# Changing a minibinder against HdeA

The target is the bacterial acid stress chaperone HdeA.

Target sequence: MASGDAHAGAHSSSHKVSAKTTCEEFLGLDESFQPEAVSWAVAYDAEGDPVAESVDVEGIETVIPFVIEECKKAPKETFWQKVKAEMKKL

Starting binder: QRRRRRKIIVRMEMTFKDGRRKVIELILRESESLRRQLYLLGIFLEMLGRFLAGKLEEVELEPFDENGEPVENEEVIRFVERMRRFFRRLLAQ

A model of the two together, with the target as the first chain:
């Protein structure tokens, strides 16, 4: 049976990730939110505006496990830069 | 040796209330991971829509294959229609 995901629910009005979010904070997110966090880091600027003209969806899906693994090695570094680094390797 | 994987492009055109227009191309590949790609894309589009809902006037979504021709993949077709309904409901509020 799939684990139930506990979500904020009725008014998820804030985002928990930013350019300052640490890898430790990212790893602490529910697994169901980790893809969202990576997508934010790929597509958004620090003010939350979309800056990308294209989004490689397979690329994002591909890098998620690598970002997780790199973040385990460096929990105090920023998650944002790990995502950018992994996307560049594609 | 890499196997050929066909690209599917979902073109998202956003029209903002202040008159700006922005196009984002969402690139999928027909591979064994397509269902996971669609799941990720759905999360992304729903969050983008909620984040921009107060600023958006209209969202158009259209899928194309890599030759610019209509997509025949049923999973993608159903996904795009679901997202069109999502944006229609979101922006009707």
């Amino acid at each position: 049976m799939a684990s139930g995901d506990a979500h904020a629910g009725a008014h998820s009005s804030s985002h928990k990730v930013s350019a300052k979010t640490t890898c430790e904070e990212f790893l602490g997110l529910d697994e169901s939110f980790q893809p969202e966090a990576v997508s934010w880091a790929v597509a958004y600027d620090a003010e939350g505006d979309p800056v990308a003209e294209s989004v490689d969806v397979e690329g994002i899906e591909t890098v998620i496990p690598f970002v997780i693994e790199e973040c385990k090695k460096a929990p105090k570094e920023t998650f944002w830069q790990k995502v950018k680094a992994e996307m560049k390797k594609l | 040796q890499r196997r050929r994987r066909r690209k599917i492009i979902v073109r998202m055109e956003m029209t903002f209330k202040d008159g700006r227009r922005k196009v984002i191309e969402l690139i999928l590949r027909e591979s064994e991971s397509l269902r996971r790609q669609l799941y990720l894309l759905g999360i992304f589009l729903e969050m983008l829509g909620r984040f921009l809902a107060g600023k958006l006037e209209e969202v158009e979504l259209e899928p194309f294959d890599e030759n610019g021709e209509p997509v025949e993949n049923e999973e993608v077709i159903r996904f795009v229609e679901r997202m069109r309904r999502f944006f229609r409901r979101l922006l009707a509020q």

All structures here are computer models, and every effect on binding is predicted from them rather than measured.

## p.Arg29Glu/p.Phe44Lys/p.Leu48Glu

Is it correct to say that this variant outperforms its parent, the starting binder?

Prediction: Incorrect; it underperforms. In the parent, Arg29 on strand 2 forms salt bridges with target Asp56 and Glu58. On helix 1, Phe44 rests against target Ser39 and Ala43, while Leu48 grazes target Pro50. The variant cannot be placed reliably, so repulsion at Glu29 is only a plausible cause. The parent stays until a variant beats it.

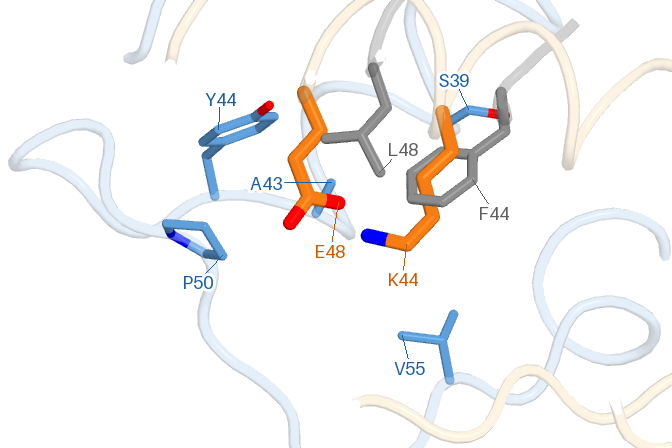
p.Phe44Lys/p.Leu48Glu near target Ser39, Ala43 and Pro50, with old side chains gray, new ones orange and target residues blue. Here and below, any dashes link polar atoms that lie close in one sampled model; the description keeps to bonds found in a majority of the models.

## p.Arg5Asn/p.Leu28Tyr

If you try these changes, what do you anticipate for binding?

Prediction: A decline. The parent's loop residue Arg5 pairs with target Glu58, and its strand residue Leu28 touches target Val57. No dependable arrangement emerges for the variant; lost charge or added bulk could be responsible.

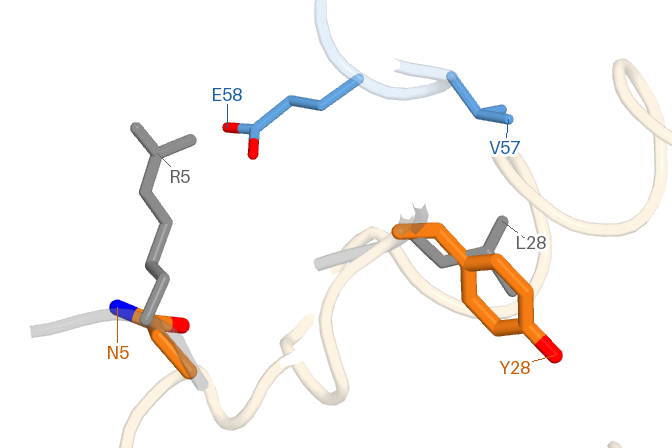
p.Arg5Asn/p.Leu28Tyr near target Val57 and Glu58.

## p.Ile27Val/p.Ser31Gly/p.Arg36Pro

If we swap in this variant, does the binder hold on any differently?

Prediction: Not really; about the same as before. Val27 keeps the strand's backbone hydrogen bonds to target Val55 and Val57. Gly31 loses a loop hydrogen bond to target Glu58, and Pro36 loses the helix's salt bridge to target Glu61, suggesting that neither link is essential here.

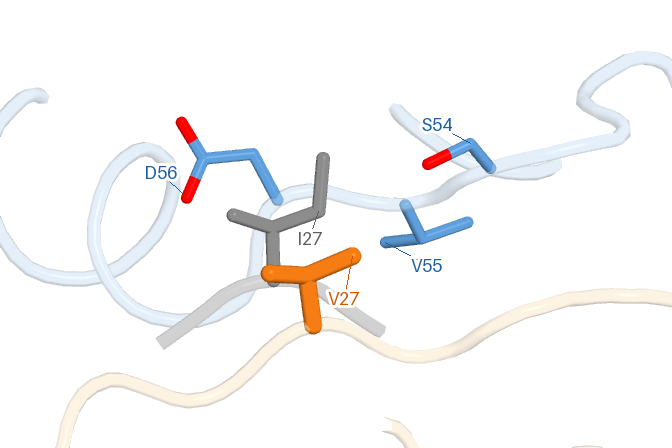
p.Ile27Val beside target Ser54, Val55 and Asp56.

## p.Leu26Phe/p.Phe44Ile/p.Leu48Arg

Is it fair to say that this variant outperforms the parent?

Prediction: Yes; it outperforms it. On the strand, Phe26 reaches target Val57 as well as Val55. Ile44 keeps target Ser39 but loses Ala43, while Arg48 lies against target Tyr44 and hydrogen-bonds to the Gly48 backbone. Broader coverage may explain the gain, though no change is isolated. This variant becomes the parent.

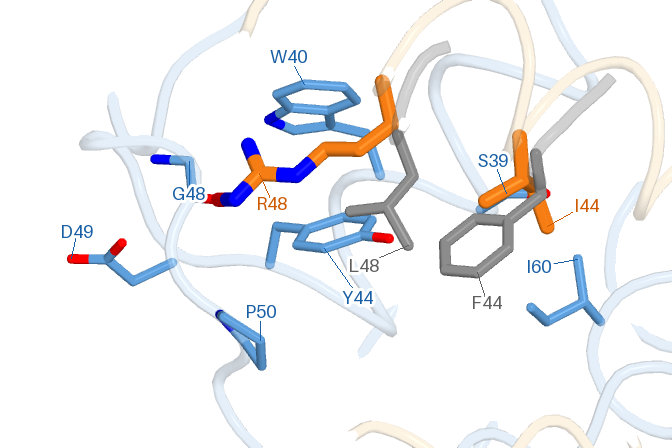
p.Phe44Ile/p.Leu48Arg near target Ser39, Tyr44 and Gly48.

## p.Ile27Thr/p.Met47Val/p.Glu69Arg

What would you expect these changes to do to binding?

Prediction: Essentially no change. Thr27 preserves the backbone pairing. On the helix, Val47 keeps methionine's contact with target Trp40 and trades target Glu36 for Tyr44, perhaps an even exchange. Loop position 69 makes no lasting contact either way.

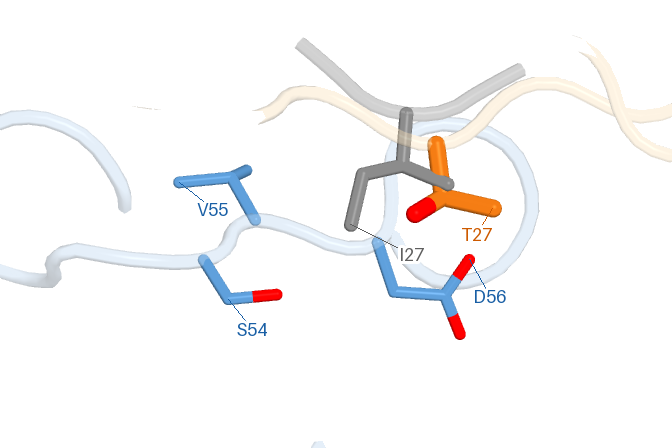
p.Ile27Thr beside target Ser54, Val55 and Asp56.

## p.Phe26Val/p.Gln37Leu

Does the binder hold on differently with this pair?

Prediction: Yes, it loses much of its hold. The parent's Phe26 covers target Val55 and Val57, and its helix residue Gln37 meets target Glu58. The variant has no trustworthy placement, but valine may be too short, or leucine poorly suited to an acidic neighbor.

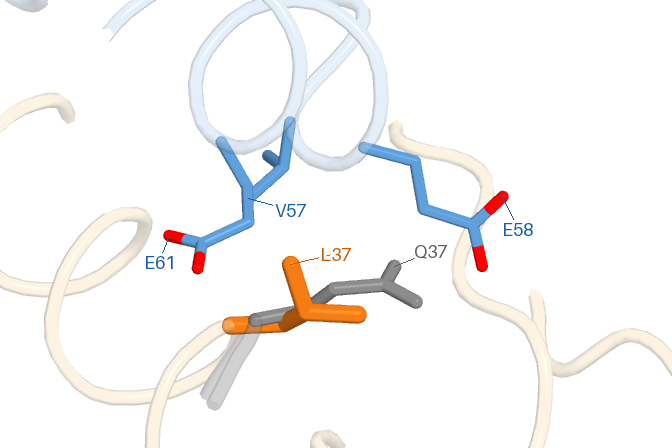
p.Gln37Leu near target Val57, Glu58 and Glu61.

## p.Arg5Ala/p.Phe26Met/p.Phe51Tyr

Is it correct that this variant binds better than the parent?

Prediction: Incorrect; performance is on par. Ala5 gives up the salt bridge to target Glu58, and Met26 keeps target Val55 but not Val57. Helix position 51 leaves target Trp40 for Tyr44 and the Gly48–Pro50 loop, adding hydrogen bonds. Gains and losses may cancel.

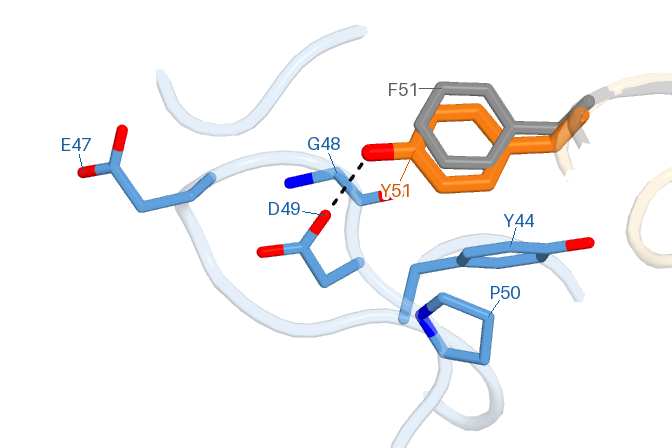
p.Phe51Tyr near target Tyr44, Gly48 and Asp49, with the old binder laid onto the new pose.

## p.Ile27Thr/p.Leu40Tyr/p.Phe51Arg

What outcome do you anticipate from this combination?

Prediction: A large improvement. On the helix, Leu40 touches only target Glu61; Tyr40 also reaches target Pro35 and Ile60, and hydrogen-bonds to Glu61. A ring tipped with a hydroxyl plausibly suits this partly nonpolar, partly acidic patch. However, the whole binder shifts too, so credit remains uncertain. Thr27 keeps the backbone bonds, and Arg51 leaves target Trp40 to skim Ala43–Ala46. All three changes carry forward.

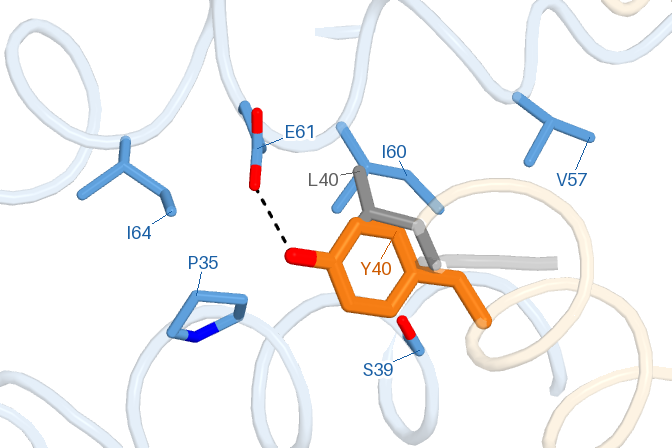
p.Leu40Tyr among target Pro35, Ile60 and Glu61.

## p.Lys22Arg/p.Ile24Tyr/p.Thr27Tyr

Do these strand changes alter the binder's grip?

Prediction: Yes, it loosens. Arg22 loses lysine's contact with target Val51, although Tyr24 adds target Pro50 and Tyr27 adds target Ser54 and Glu58. The binder shifts, and its helix loses contacts with target Ser39 and Val42, which may outweigh the additions.

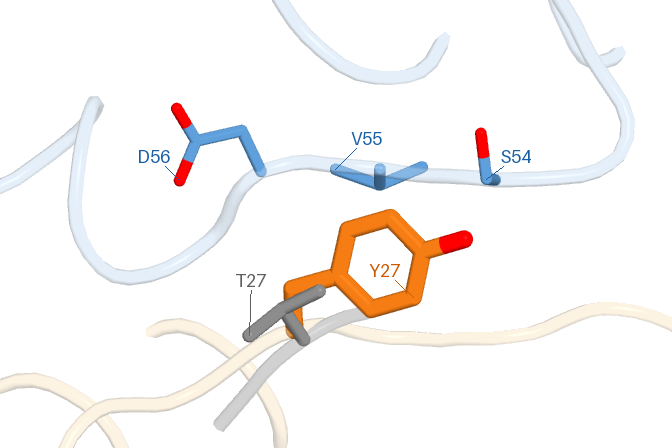
p.Thr27Tyr beside target Ser54, Val55 and Asp56.

## p.Leu28Met/p.Ile44Gln

Can we say that this variant outperforms the parent?

Prediction: No; it falls far short. Met28 still touches target Val57. Ile44 sits against target Ser39, Val42 and Ala43, whereas Gln44 loses Val42, reaches Ile60 and bonds to the Ser39 backbone. Binder Tyr40 and Arg48 also lose polar links, suggesting that a polar residue at 44 unsettles the helix's fit.

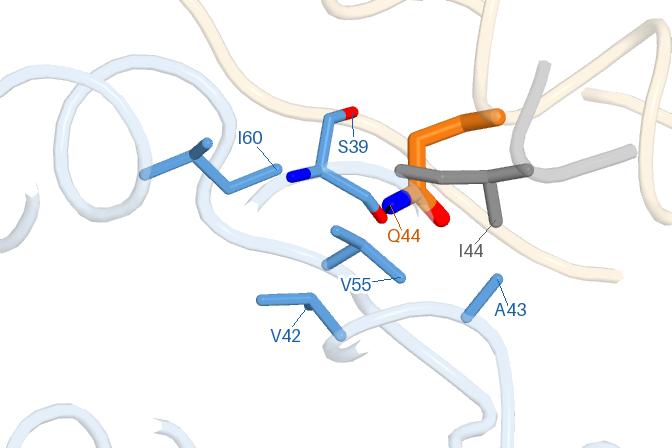
p.Ile44Gln among target Ser39, Val42, Ala43 and Ile60.

## p.Leu41Asn/p.Arg48Glu

If you try these helix changes, what happens to binding?

Prediction: A steep decline. The parent's Leu41 contacts target Val57, while Arg48 bonds to the target's Val42 backbone and pairs with its Glu53. With no reliable model of the new complex, lost nonpolar packing and charge repulsion remain inferences.

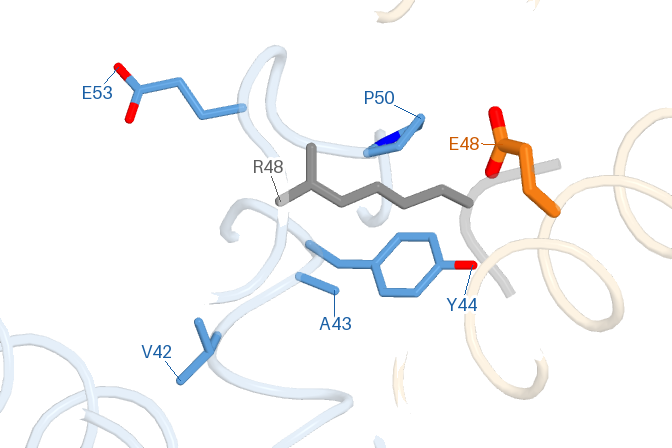
p.Arg48Glu near target Val42, Ala43 and Glu53.

## p.Tyr39Arg/p.Met47Val

If we swap in this pair, does the hold differ?

Prediction: Yes, it holds on better. On the helix, Arg39 replaces tyrosine's hydrogen bond to target Glu36 with a salt bridge, and Val47 touches target Ala43 as well as Trp40. Charge pairing and closer packing may both help. This variant becomes the parent.

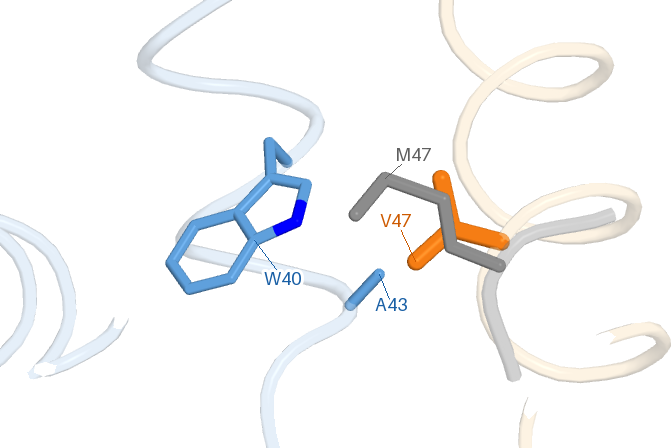
p.Met47Val beside target Trp40 and Ala43.

## p.Lys22Arg/p.Tyr40Asp

Is it correct to say that this variant beats the parent?

Prediction: Incorrect; it underperforms. Arg22 keeps target Asp49 and gains salt bridges to target Asp45 and Glu53. Asp40 bonds to target Ser39, but loses Pro35 and brings negative charge near target Glu61, which probably costs more than the bridges repay.

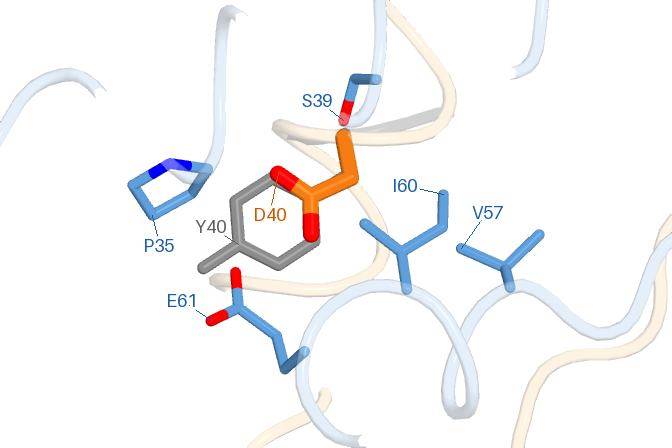
p.Tyr40Asp among target Pro35, Ser39, Ile60 and Glu61.

## p.Phe26Ala/p.Leu41Phe/p.Arg51Glu

What do you anticipate for binding here?

Prediction: A large decline. Ala26 scarcely reaches target Val55 and Val57, which phenylalanine covers. Phe41 retains target Val57, while Glu51 loses arginine's contact with target Tyr44. Thinner packing at both sites is a likely cause.

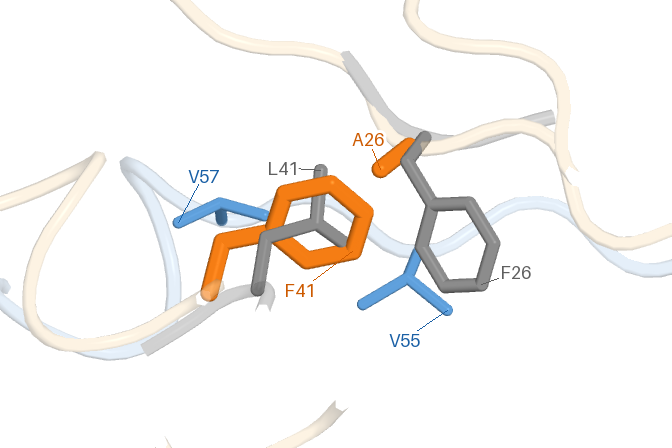
p.Phe26Ala/p.Leu41Phe beside target Val55 and Val57.

## p.Arg39Met/p.Tyr40Ser/p.Arg48Ile

Does this variant grip the target any differently?

Prediction: Yes, far more weakly. Met39 loses the salt bridge to target Glu36, and little Ser40 only brushes the target. Ile48 still touches target Ala43 but forfeits the backbone bond there and the bridge to target Glu53. Any of these losses could matter.

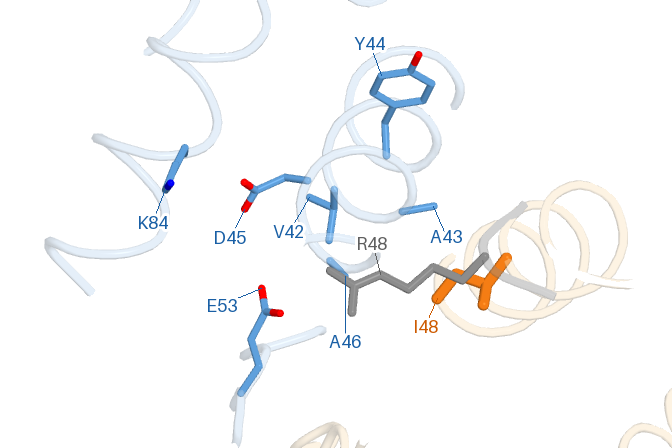
p.Arg48Ile near target Ala43, Glu53 and Lys84.

## p.Val23Glu/p.Tyr40Leu/p.Val47Tyr

Would you say that this variant outperforms the parent?

Prediction: No; it underperforms by a wide margin. Glu23 loses the strand's backbone bonds to target Val51 and Glu53. Leu40 keeps tyrosine's packing partners without its hydrogen bond to target Glu61, and Tyr47 still meets target Trp40 and Ala43. The missing hydrogen bonds may explain the drop.

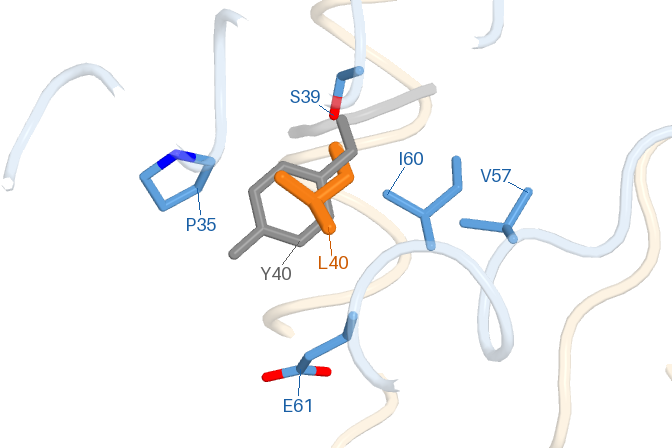
p.Tyr40Leu among target Pro35, Ile60 and Glu61.

## p.Lys22Met/p.Phe26Leu/p.Arg36Phe

If you try these changes, what outcome do you expect?

Prediction: A sharp decline. In the parent, Lys22 touches target Asp49, Phe26 covers target Val55 and Val57, and Arg36 pairs with target Glu61. Removing the ring and both positive charges could hurt, but the variant's placement is too uncertain to show why.

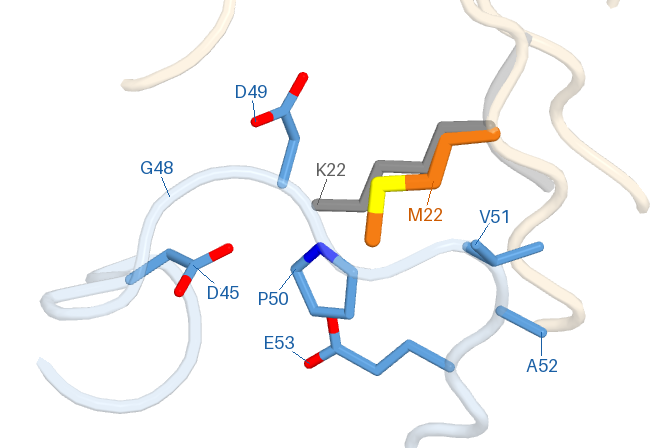
p.Lys22Met near target Asp45, Asp49 and Glu53, with the variant laid onto the parent's pose.

## What does HdeA want from a binder?

The best design is the p.Tyr39Arg/p.Met47Val variant, which inherits p.Leu26Phe/p.Phe44Ile/p.Leu48Arg and p.Ile27Thr/p.Leu40Tyr/p.Phe51Arg. It has a confidently modelled interface and is predicted to bind far better than the starting binder.

Final binder: QRRRRRKIIVRMEMTFKDGRRKVIEFTLRESESLRRQLRYLGIILEVRGRRLAGKLEEVELEPFDENGEPVENEEVIRFVERMRRFFRRLLAQ

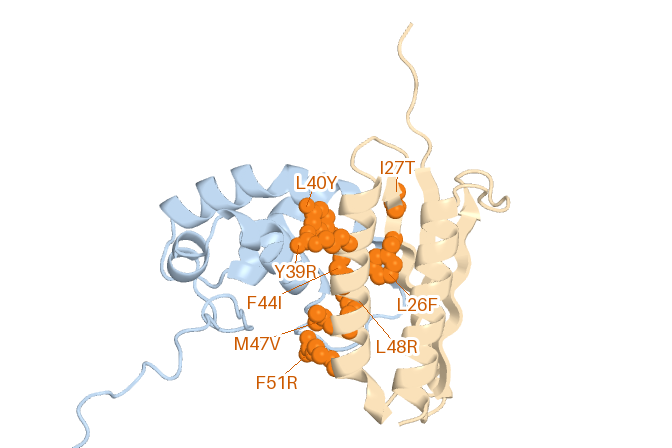
The final complex, with the target pale blue, the binder pale orange and side chains that differ from the start as orange spheres.

The predictions favor a binder strand whose positions 23, 25 and 27 pair with the backbone of target Val51–Val57. Position 27 accepts isoleucine, valine or threonine. Target Val55 and Val57 invite nonpolar cover: phenylalanine at binder position 26, where methionine seems tolerable, supported by leucines at 28 and 41.

Along the binder's helix, they favor tyrosine at 40 for packing and hydrogen bonding, compact nonpolar residues at 44 and 47, and arginines at 39 and 48 facing target Glu36 and Glu53.

Because the changes come in groups, each preference is an inference. With that caution, the predictions argue against acidic residues facing the target's carboxylates, small side chains at 26 or 40, polar ones at 41 or 44, and anything that breaks the strand pairing.